A nanobody against a DUF4406 domain-containing protein

The target was a DUF4406 domain-containing protein from Aminobacteriaceae, and the sequence used may be just one domain of it. The site was a mostly helical surface mixing hydrophobic, polar and acidic side chains, with loops alongside.

Target sequence: MKKIYIAHPLRGKNADIETVFENNITVDTICQNLSAIVENKDILILSPVHAFSFVSAVGDQKWVLGQCRKMLSLADEIWVFGDWENSEGCKIEIEHAKKLNIPIIFHGSETKDLYECLA

Starting nanobody, a VHH of 126 residues: EVQLLESGGGLVQAGDSLRLSCAASGRTSSIRYMGWFRQAPGKEREFVAAISWSGGRTYYADSVKGRFTISRDNAKNTVYLQMNSLKPEDTAIYYCAAYVLLPSRRTGRYVPSRYWGQGTQVTVSS

A model of the two together, with the target as the first chain:
């Protein structure tokens, strides 16, 4: 069973609630499309945005980032979407993946890179 | 397609409460989020609140947090906005929005689509 961790910006640069909402829609879209690709494959999608949705995206992030690192340590690969360079959370996840020698696959915008992912 | 019907707007005084409703019809099984935006005269449409259809996660603009509450009734495909402690600056046309994921006819990929209601006027006199 291959385990894929999905990294996408959530808070953006300014941690505003409209950005959080829009990023949740984007992550839903990515995961919905991935579920169609992996339907007949032995693959598990690990989405921290969905798994930890009960934690406020605008509050203190220390605990949830710790949980994300724990979830990432279980994964075989990390797939990074969106504007990760302007995301503190994504950069933390990428650095953790490097420490653990977990392969990192970078995708661009949701629409452009999703069809490459579907191949 | 999804059709949205807002109700519950009106004229109230500052400090009053008002409850908006938005009923969805059509291909409602594809709805992932519903929410409210508002547009005051001469201003851009702005985000007010949203709720996820699964799990009930809520989002509030800072200007309304603590005063407004969004809720849903999945059986009726309806979202509500309870507006308490209304202020003159809350005066606007309130638009219901629904966010759906539907497969594109061309590619079969899910794409997000946003549908709007016609709007309901809320006027808060000082």
């Amino acid at each position: 069973m291959k385990k894929i961790y999905i990294a996408h910006p959530l808070r953006g640069k300014n941690a505003d609630i409209e950005t959080v909402f829009e990023n949740n829609i984007t992550v839903d879209t990515i995961c919905q499309n991935l579920s169609a690709i992996v339907e007949n494959k032995d693959i598990l999608i690990l989405s921290p945005v969905h798994a930890f949705s009960f934690v406020s995206a605008v509050g203190d992030q220390k605990w949830v980032l710790g949980q994300c690192r724990k979830m990432l340590s279980l994964a075989d690969e990390i797939w990074v979407f969106g504007d990760w360079e302007n995301s503190e959370g994504c950069k933390i996840e990428i650095e953790h993946a490097k420490k653990l020698n977990i392969p990192i696959i970078f995708h661009g915008s949701e629409t452009k890179d999703l069809y490459e992912c579907l191949a | 397609e999804v059709q949205l019907l807002e109700s519950g707007g009106g004229l109230v005084q500052a400090g009053d409460s008002l409850r908006l409703s938005c009923a969805a019809s059509g291909r409602t099984s594809s709805i992932r989020y519903m929410g409210w935006f508002r547009q005051a005269p001469g201003k851009e449409r702005e985000f007010v609140a949203a709720i996820s259809w699964s799990g009930g996660r809520t989002y509030y603009a800072d200007s309304v947090k603590g005063r407004f509450t969004i809720s849903r009734d999945n059986a009726k495909n309806t979202v509500y906005l309870q507006m308490n402690s209304l202020k003159p600056e809350d005066t606007a046309i309130y638009y219901c929005a629904a966010y759906v994921l539907l497969p594109s006819r061309r590619t079969g990929r899910y794409v997000p689509s946003r549908y709007w209601g016609q709007g309901t006027q809320v006027t808060v006199s000082s």

Residues are numbered sequentially along each chain, not by an antibody scheme. All structures and outcomes here were computed, and no assay stood behind any of them.

In the starting model, the binder's Tyr33 (CDR1), Phe47 (framework), Ala50 and Tyr59 (CDR2) and Tyr99 (CDR3) gathered around the target's Phe21. Further along CDR3, Leu101, Tyr110 and Pro112 covered the target's stretch from Asp28 to Asn33. Each mutant was made from, and compared with, the best design so far, called the working design. Mutations always refer to the binder.

Mutant 1. The model here was Tyr33Phe + Arg57His, and it appeared to leave binding about the same. The binder's Tyr33 had rested against the target's Phe21, Asn24, Ile25 and Asp28, hydrogen bonding to Asp28. Phenylalanine kept the packing but, lacking a hydroxyl, gave up the bond. In CDR2, His57 stayed against the target's Ser53 and added a hydrogen bond to its backbone, while the binder's Arg32 lost its bond to the target's Gln32. The hydroxyl at 33 therefore seemed dispensable, although the histidine may have offset its loss. The starting sequence remained the working design.

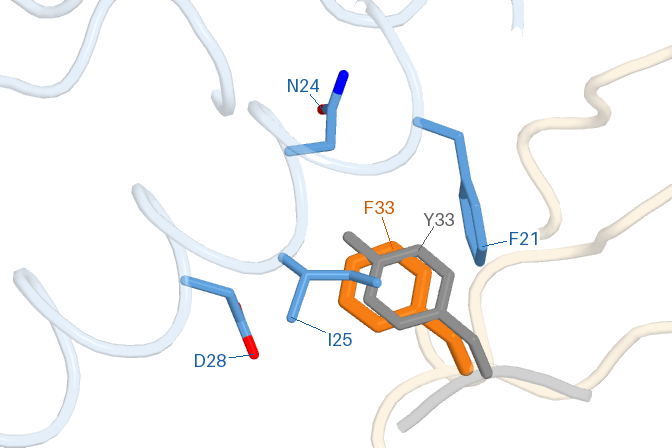
Tyr33Phe beside the target's Phe21, Asn24, Ile25 and Asp28, with the old side chain gray, the new one orange and target residues blue. In every panel, a dashed line is a polar contact in that particular model; the description keeps to bonds found in a majority of the models.

Mutant 2. For Arg32Tyr + Tyr33Asn + Ala50Phe + Tyr99Met, binding was expected to be far weaker than the working design's. The model could not place this nanobody reliably, so only the old contacts offered clues. Positions 33, 50 and 99 had all touched the target's Phe21, and Arg32 had bonded to the target's Gln32. Removing the tyrosine rings while forcing a bulky one into alanine's space may have spoiled the fit around Phe21, but no single mutation could be blamed. None was kept.

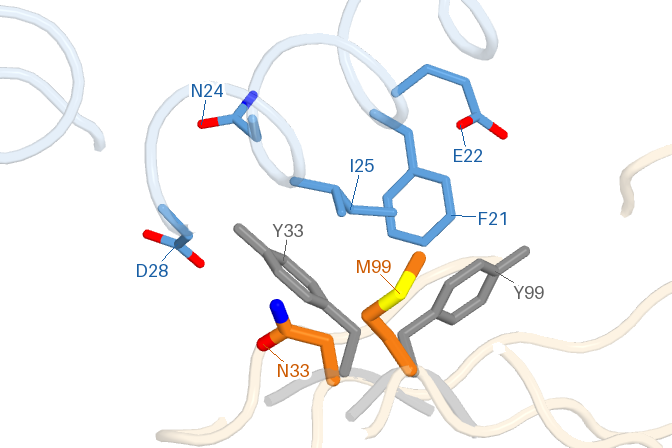
Tyr33Asn and Tyr99Met laid onto the earlier design's pose, near the target's Phe21, Glu22, Asn24, Ile25 and Asp28.

Mutant 3. With Tyr33Trp + Tyr59Lys + Leu101Val + Arg109Gln, the prediction was much poorer binding. Again no dependable pose emerged. Tyr59 had covered the target's Ile17, Val20 and Phe21, a greasy patch ill suited to a charged lysine. Tryptophan might have crowded position 33, and valine might have fallen short of the target's Asp28, Thr29 and Gln32, which Leu101 had reached. Arg109, in CDR3, had only grazed the target's Asn33. These possibilities could not be separated, and the mutant was dropped.

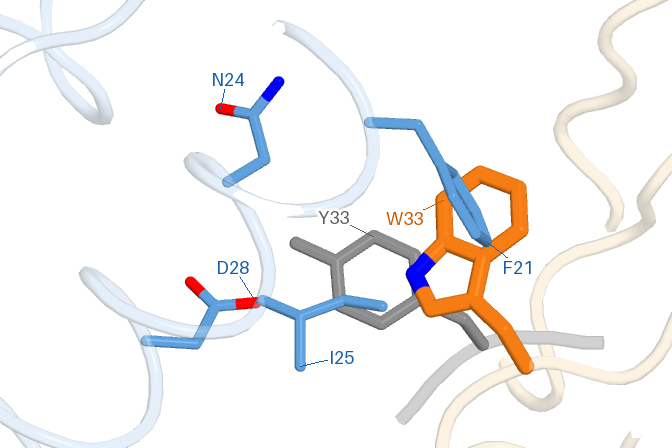
Tyr33Trp with the target's Phe21, Asn24, Ile25 and Asp28.

Mutant 4. Modeling Tyr33Phe + Tyr59Arg suggested severely impaired binding. The complex was too uncertain to read new contacts from. Because Phe33 had been tolerated in mutant 1, albeit with a different partner, suspicion fell on Arg59. Like the lysine before it, arginine would bring a charge to the target's Ile17, Val20 and Phe21, and burying a charge without a partner is costly. The working design stood.

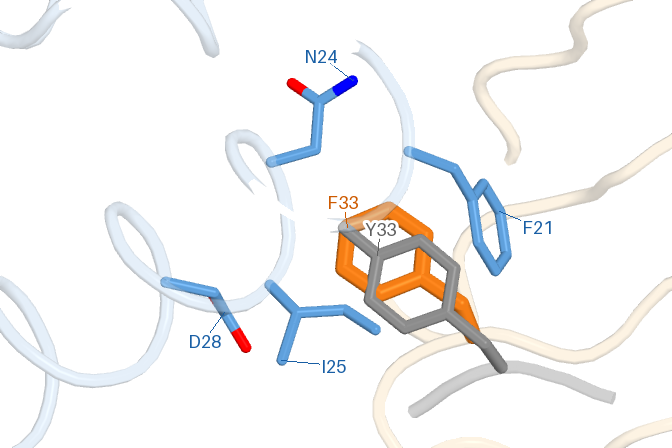
Tyr33Phe among the target's Phe21, Asn24, Ile25 and Asp28.

Mutant 5. Tyr33Phe + Tyr99Arg was expected to bind far more weakly than the working design. It too lacked a trustworthy pose. Tyr99 had lain against the target's Phe21 and Ile25, so by the same reasoning the likelier cause was a charged side chain facing hydrophobic ones. Neither mutation was carried forward.

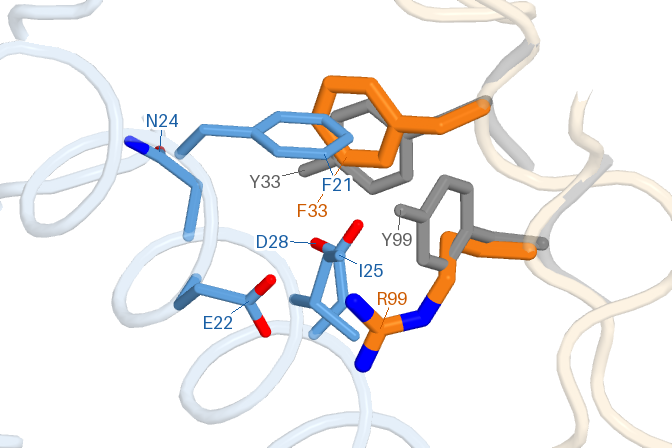
Tyr33Phe and Tyr99Arg laid onto the earlier design's pose, with the target's Phe21, Glu22, Asn24, Ile25 and Asp28.

Mutant 6. For Arg32Lys + Tyr33Ser + Arg109His + Tyr110Ser, the computed verdict was weaker binding. The model settled on no clear arrangement. Tyr110 had leaned on the target's Gln32 and Asn33, with its backbone hydrogen bonded to Asn33. Serine is too small to replace a ring's surface there or at 33, which plausibly mattered more than the milder swaps at 32 and 109. The mutant was set aside.

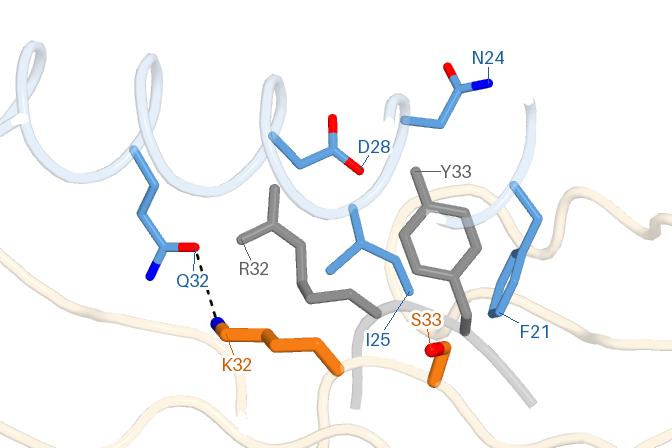
Tyr33Ser and Arg32Lys with the target's Phe21, Asn24, Ile25, Asp28 and Gln32.

Mutant 7. The next model, Ser30Asp + Leu101Ile, appeared to enhance binding. Position 30, in CDR1, had no lasting contact with the target before or after. Ile101 touched the same target residues as leucine had, Asp28, Thr29 and Gln32, while the binder's Arg57 gained a hydrogen bond to the backbone of the target's Val55. Isoleucine's branching may have fitted the helix more snugly, but the contacts did not clearly explain the gain, and neither mutation was tested alone. This became the working design.

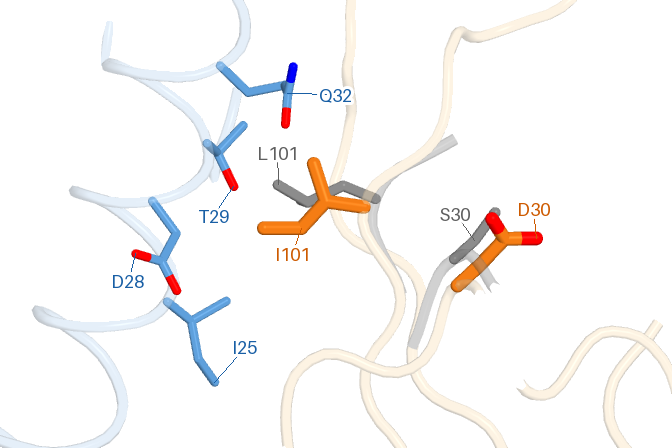
Leu101Ile and Ser30Asp, shown with the target's Ile25, Asp28, Thr29 and Gln32.

Mutant 8. For Tyr99Trp + Tyr110Thr, expected binding fell far below the working design's. Trp99 still met the target's Phe21 and Ile25. Thr110 kept the backbone bond to the target's Asn33 and added another hydrogen bond to it, but lost tyrosine's packing against Gln32 and Asn33. Elsewhere, the binder's Arg32 let go of the target's Gln32, and Arg57 lost its packing with the target's Ser53 and its bond to Val55. Extra bulk at 99, lost surface at 110, or both may have shifted the nanobody. Neither was kept.

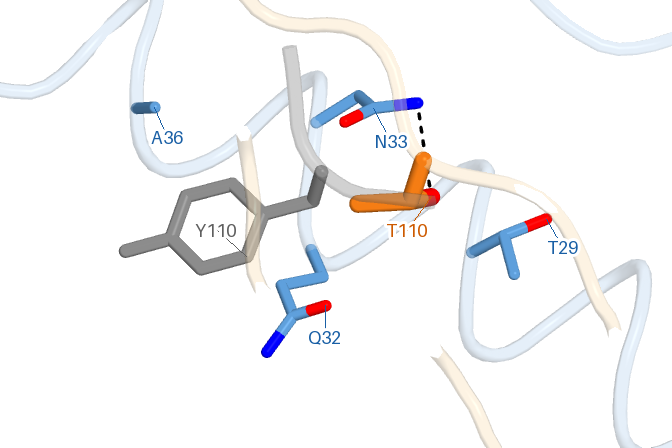
Tyr110Thr beside the target's Thr29, Gln32, Asn33 and Ala36.

Mutant 9. With Ile101Asn + Arg114Asn, the nanobody was predicted to bind much worse. Asn101 hydrogen bonded to the target's Thr29 and Gln32 but retained packing only with Thr29. Position 114, in CDR3, lost its faint touch on the target's Glu22. The binder's Arg32 traded its bond with the target's Gln32 for a salt bridge to Asp28, and Tyr33 moved its bond from the target's Asp28 to the backbone of Asn24. New polar contacts evidently did not compensate, perhaps because they merely replaced bonds to water while hydrophobic packing was lost. The working design was unchanged.

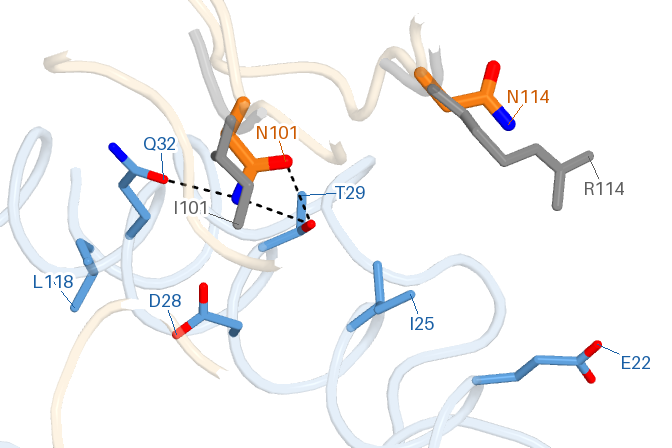
Ile101Asn and Arg114Asn with the target's Glu22, Ile25, Asp28, Thr29, Gln32 and Leu118.

Mutant 10. Tyr33Thr + Arg57Leu was modeled next and appeared to impair binding. Thr33 reached only the target's Phe21, giving up Ile25 and Asp28. Leu57 stayed against the target's Ser53, but its side chain could not make arginine's bonds to the backbone of Ser53 and Val55. The binder's Pro112 also left the target's Thr29. A new hydrogen bond from Tyr59 to the target's Asn24 and a salt bridge from Arg114 to the target's Glu22 apparently did not cover these losses. The mutant was discarded.

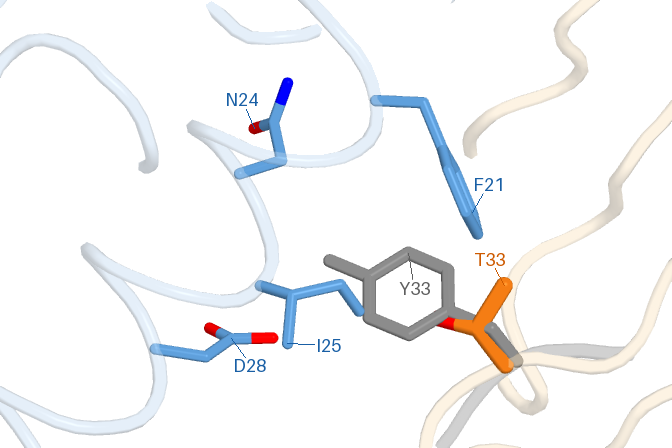
Tyr33Thr with the target's Phe21, Asn24, Ile25 and Asp28.

Mutant 11. For Gly56Ile + Thr58Ile + Tyr99Val + Thr107Ser, binding was expected to be stronger than the working design's. Val99 kept the target's Ile25 but no longer reached Phe21. In CDR2, Ile56 just brushed the target's Ser53, while positions 58 and 107 had no persistent contact. The unmutated Arg57 exchanged its bonds to the target's Ser53 and Val55 backbone for packing against Asn24 and a salt bridge with Asp28, and Tyr59 gained a hydrogen bond to the target's Asn24. A smaller residue at 99, or the isoleucines flanking Arg57, may have let CDR2 settle against the helix. All four mutations entered the working design, with the credit unresolved.

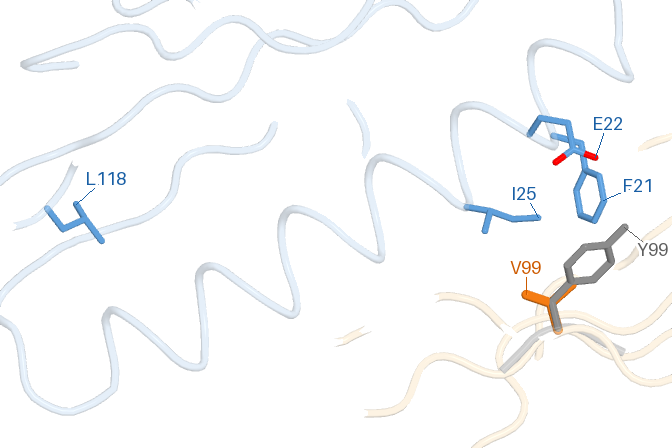
Tyr99Val near the target's Phe21, Glu22, Ile25 and Leu118.

Mutant 12. With Pro103Arg + Arg105Ser, predicted binding stayed about level. Neither CDR3 position engaged the target consistently before or after, which probably explained why such different side chains were tolerated. The working design was retained.

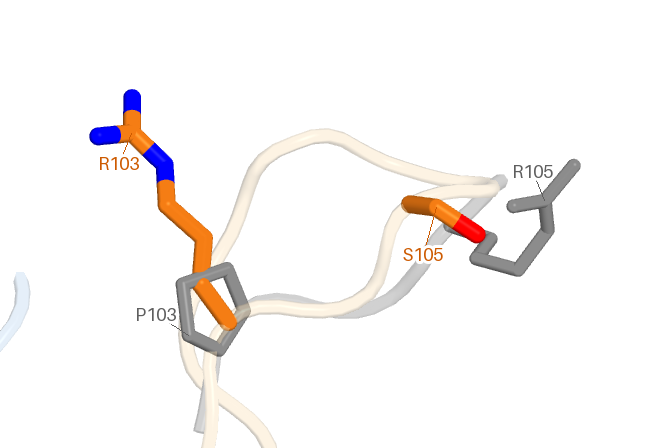
Pro103Arg and Arg105Ser, with no target residue near enough to be drawn.

Mutant 13. The model of Arg32Lys + Val100Ser appeared to leave binding essentially unaffected. Lys32 only skimmed the target's Gln32, where arginine had made a hydrogen bond. Position 100 made no regular contact in either form, and the binder's Pro112 slipped off the target's Thr29. Neither lost contact seemed essential, but the mutations were not adopted.

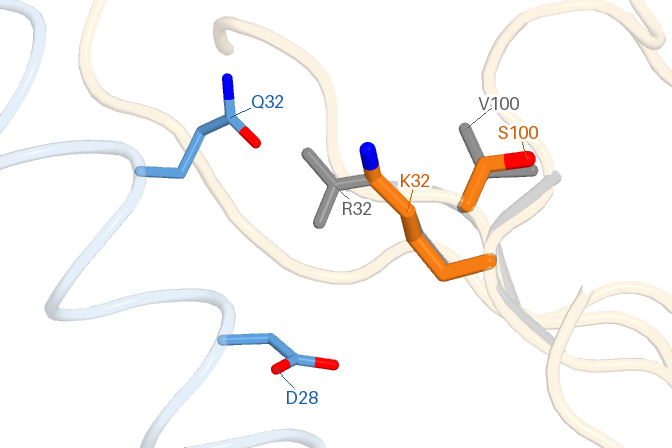
Arg32Lys and Val100Ser with the target's Asp28 and Gln32.

Mutant 14. For Arg109Leu + Val111Arg, expected binding was on par with the working design's. Arg109 had made glancing contact with the target's Asn33, Thr111, Lys112 and Asp113, whereas Leu109 settled against the target's Tyr115. The binder's position 111 only grazed the target's Thr29 with either side chain. These CDR3 positions seemed peripheral, and the working design stayed as it was.

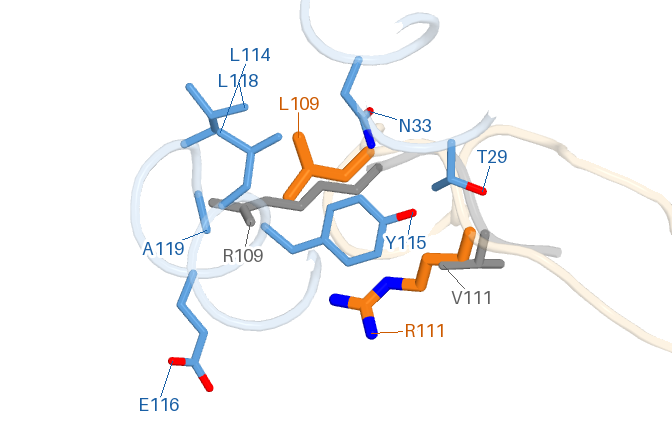
Arg109Leu and Val111Arg with the target's Thr29, Asn33, Leu114, Tyr115, Glu116, Leu118 and Ala119.

Mutant 15. With Tyr33Arg + Tyr110Gln, the prediction was far weaker binding. No credible pose was found. The mutations removed the ring lying against the target's Phe21, Ile25 and Asp28, and the ring against its Gln32 and Asn33. Arginine might in principle have paired with Asp28, but flexible polar side chains seemed poor substitutes for these broad surfaces. The mutant was not kept.

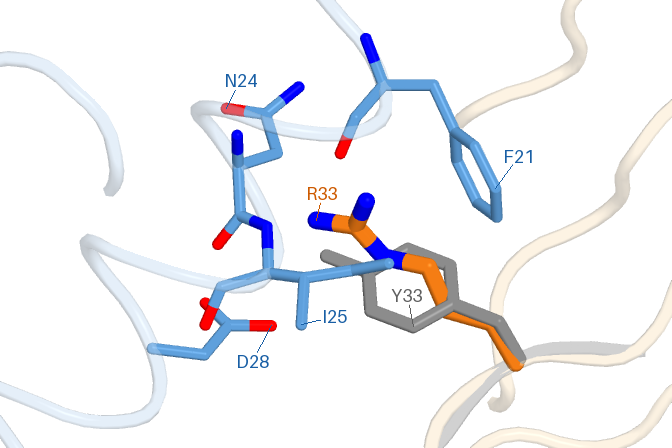
Tyr33Arg laid onto the earlier design's pose, with the target's Phe21, Asn24, Ile25 and Asp28.

The best design overall was mutant 11, carrying Ser30Asp + Gly56Ile + Thr58Ile + Tyr99Val + Leu101Ile + Thr107Ser. It was predicted to bind far better than the starting nanobody, although its modeled interface was only moderately confident.

Final sequence: EVQLLESGGGLVQAGDSLRLSCAASGRTSDIRYMGWFRQAPGKEREFVAAISWSGIRIYYADSVKGRFTISRDNAKNTVYLQMNSLKPEDTAIYYCAAVVILPSRRSGRYVPSRYWGQGTQVTVSS

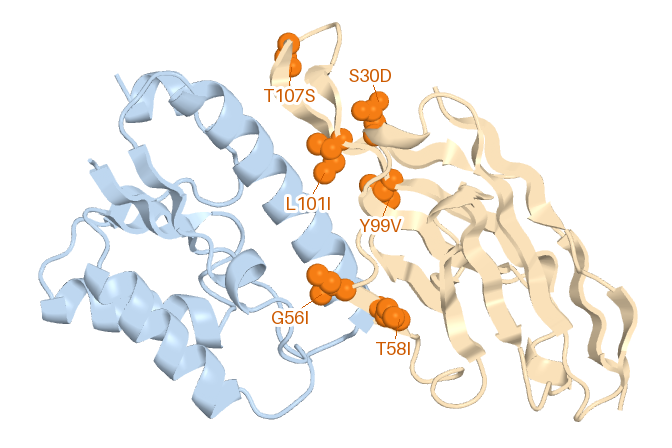
The whole final complex, with the target pale blue, the binder pale orange and the side chains that differ from the start as orange spheres.

For this target, the predictions favored hydrophobic cover over its Ile17, Val20, Phe21 and Ile25. On the binder, that meant tyrosine or phenylalanine at 33, tyrosine at 59, the unchanged Phe47 and Ala50, and a compact valine at 99. Further along the target's helix, they favored isoleucine at binder position 101 against Asp28, Thr29 and Gln32, and tyrosine at 110 against Gln32 and Asn33, with Pro112 nearby. In the final model, the binder's Arg57 and Arg114 formed salt bridges with the target's Asp28 and Glu22, respectively. Binder positions 32, 100, 103, 105, 109 and 111 tolerated some change.

Because mutations always came in groups, these preferences remained inferences. The predictions argued against positive charge at binder positions 59 and 99, against replacing the rings at 33 and 110 with small or polar residues, and against trading packing at 101 for hydrogen bonds.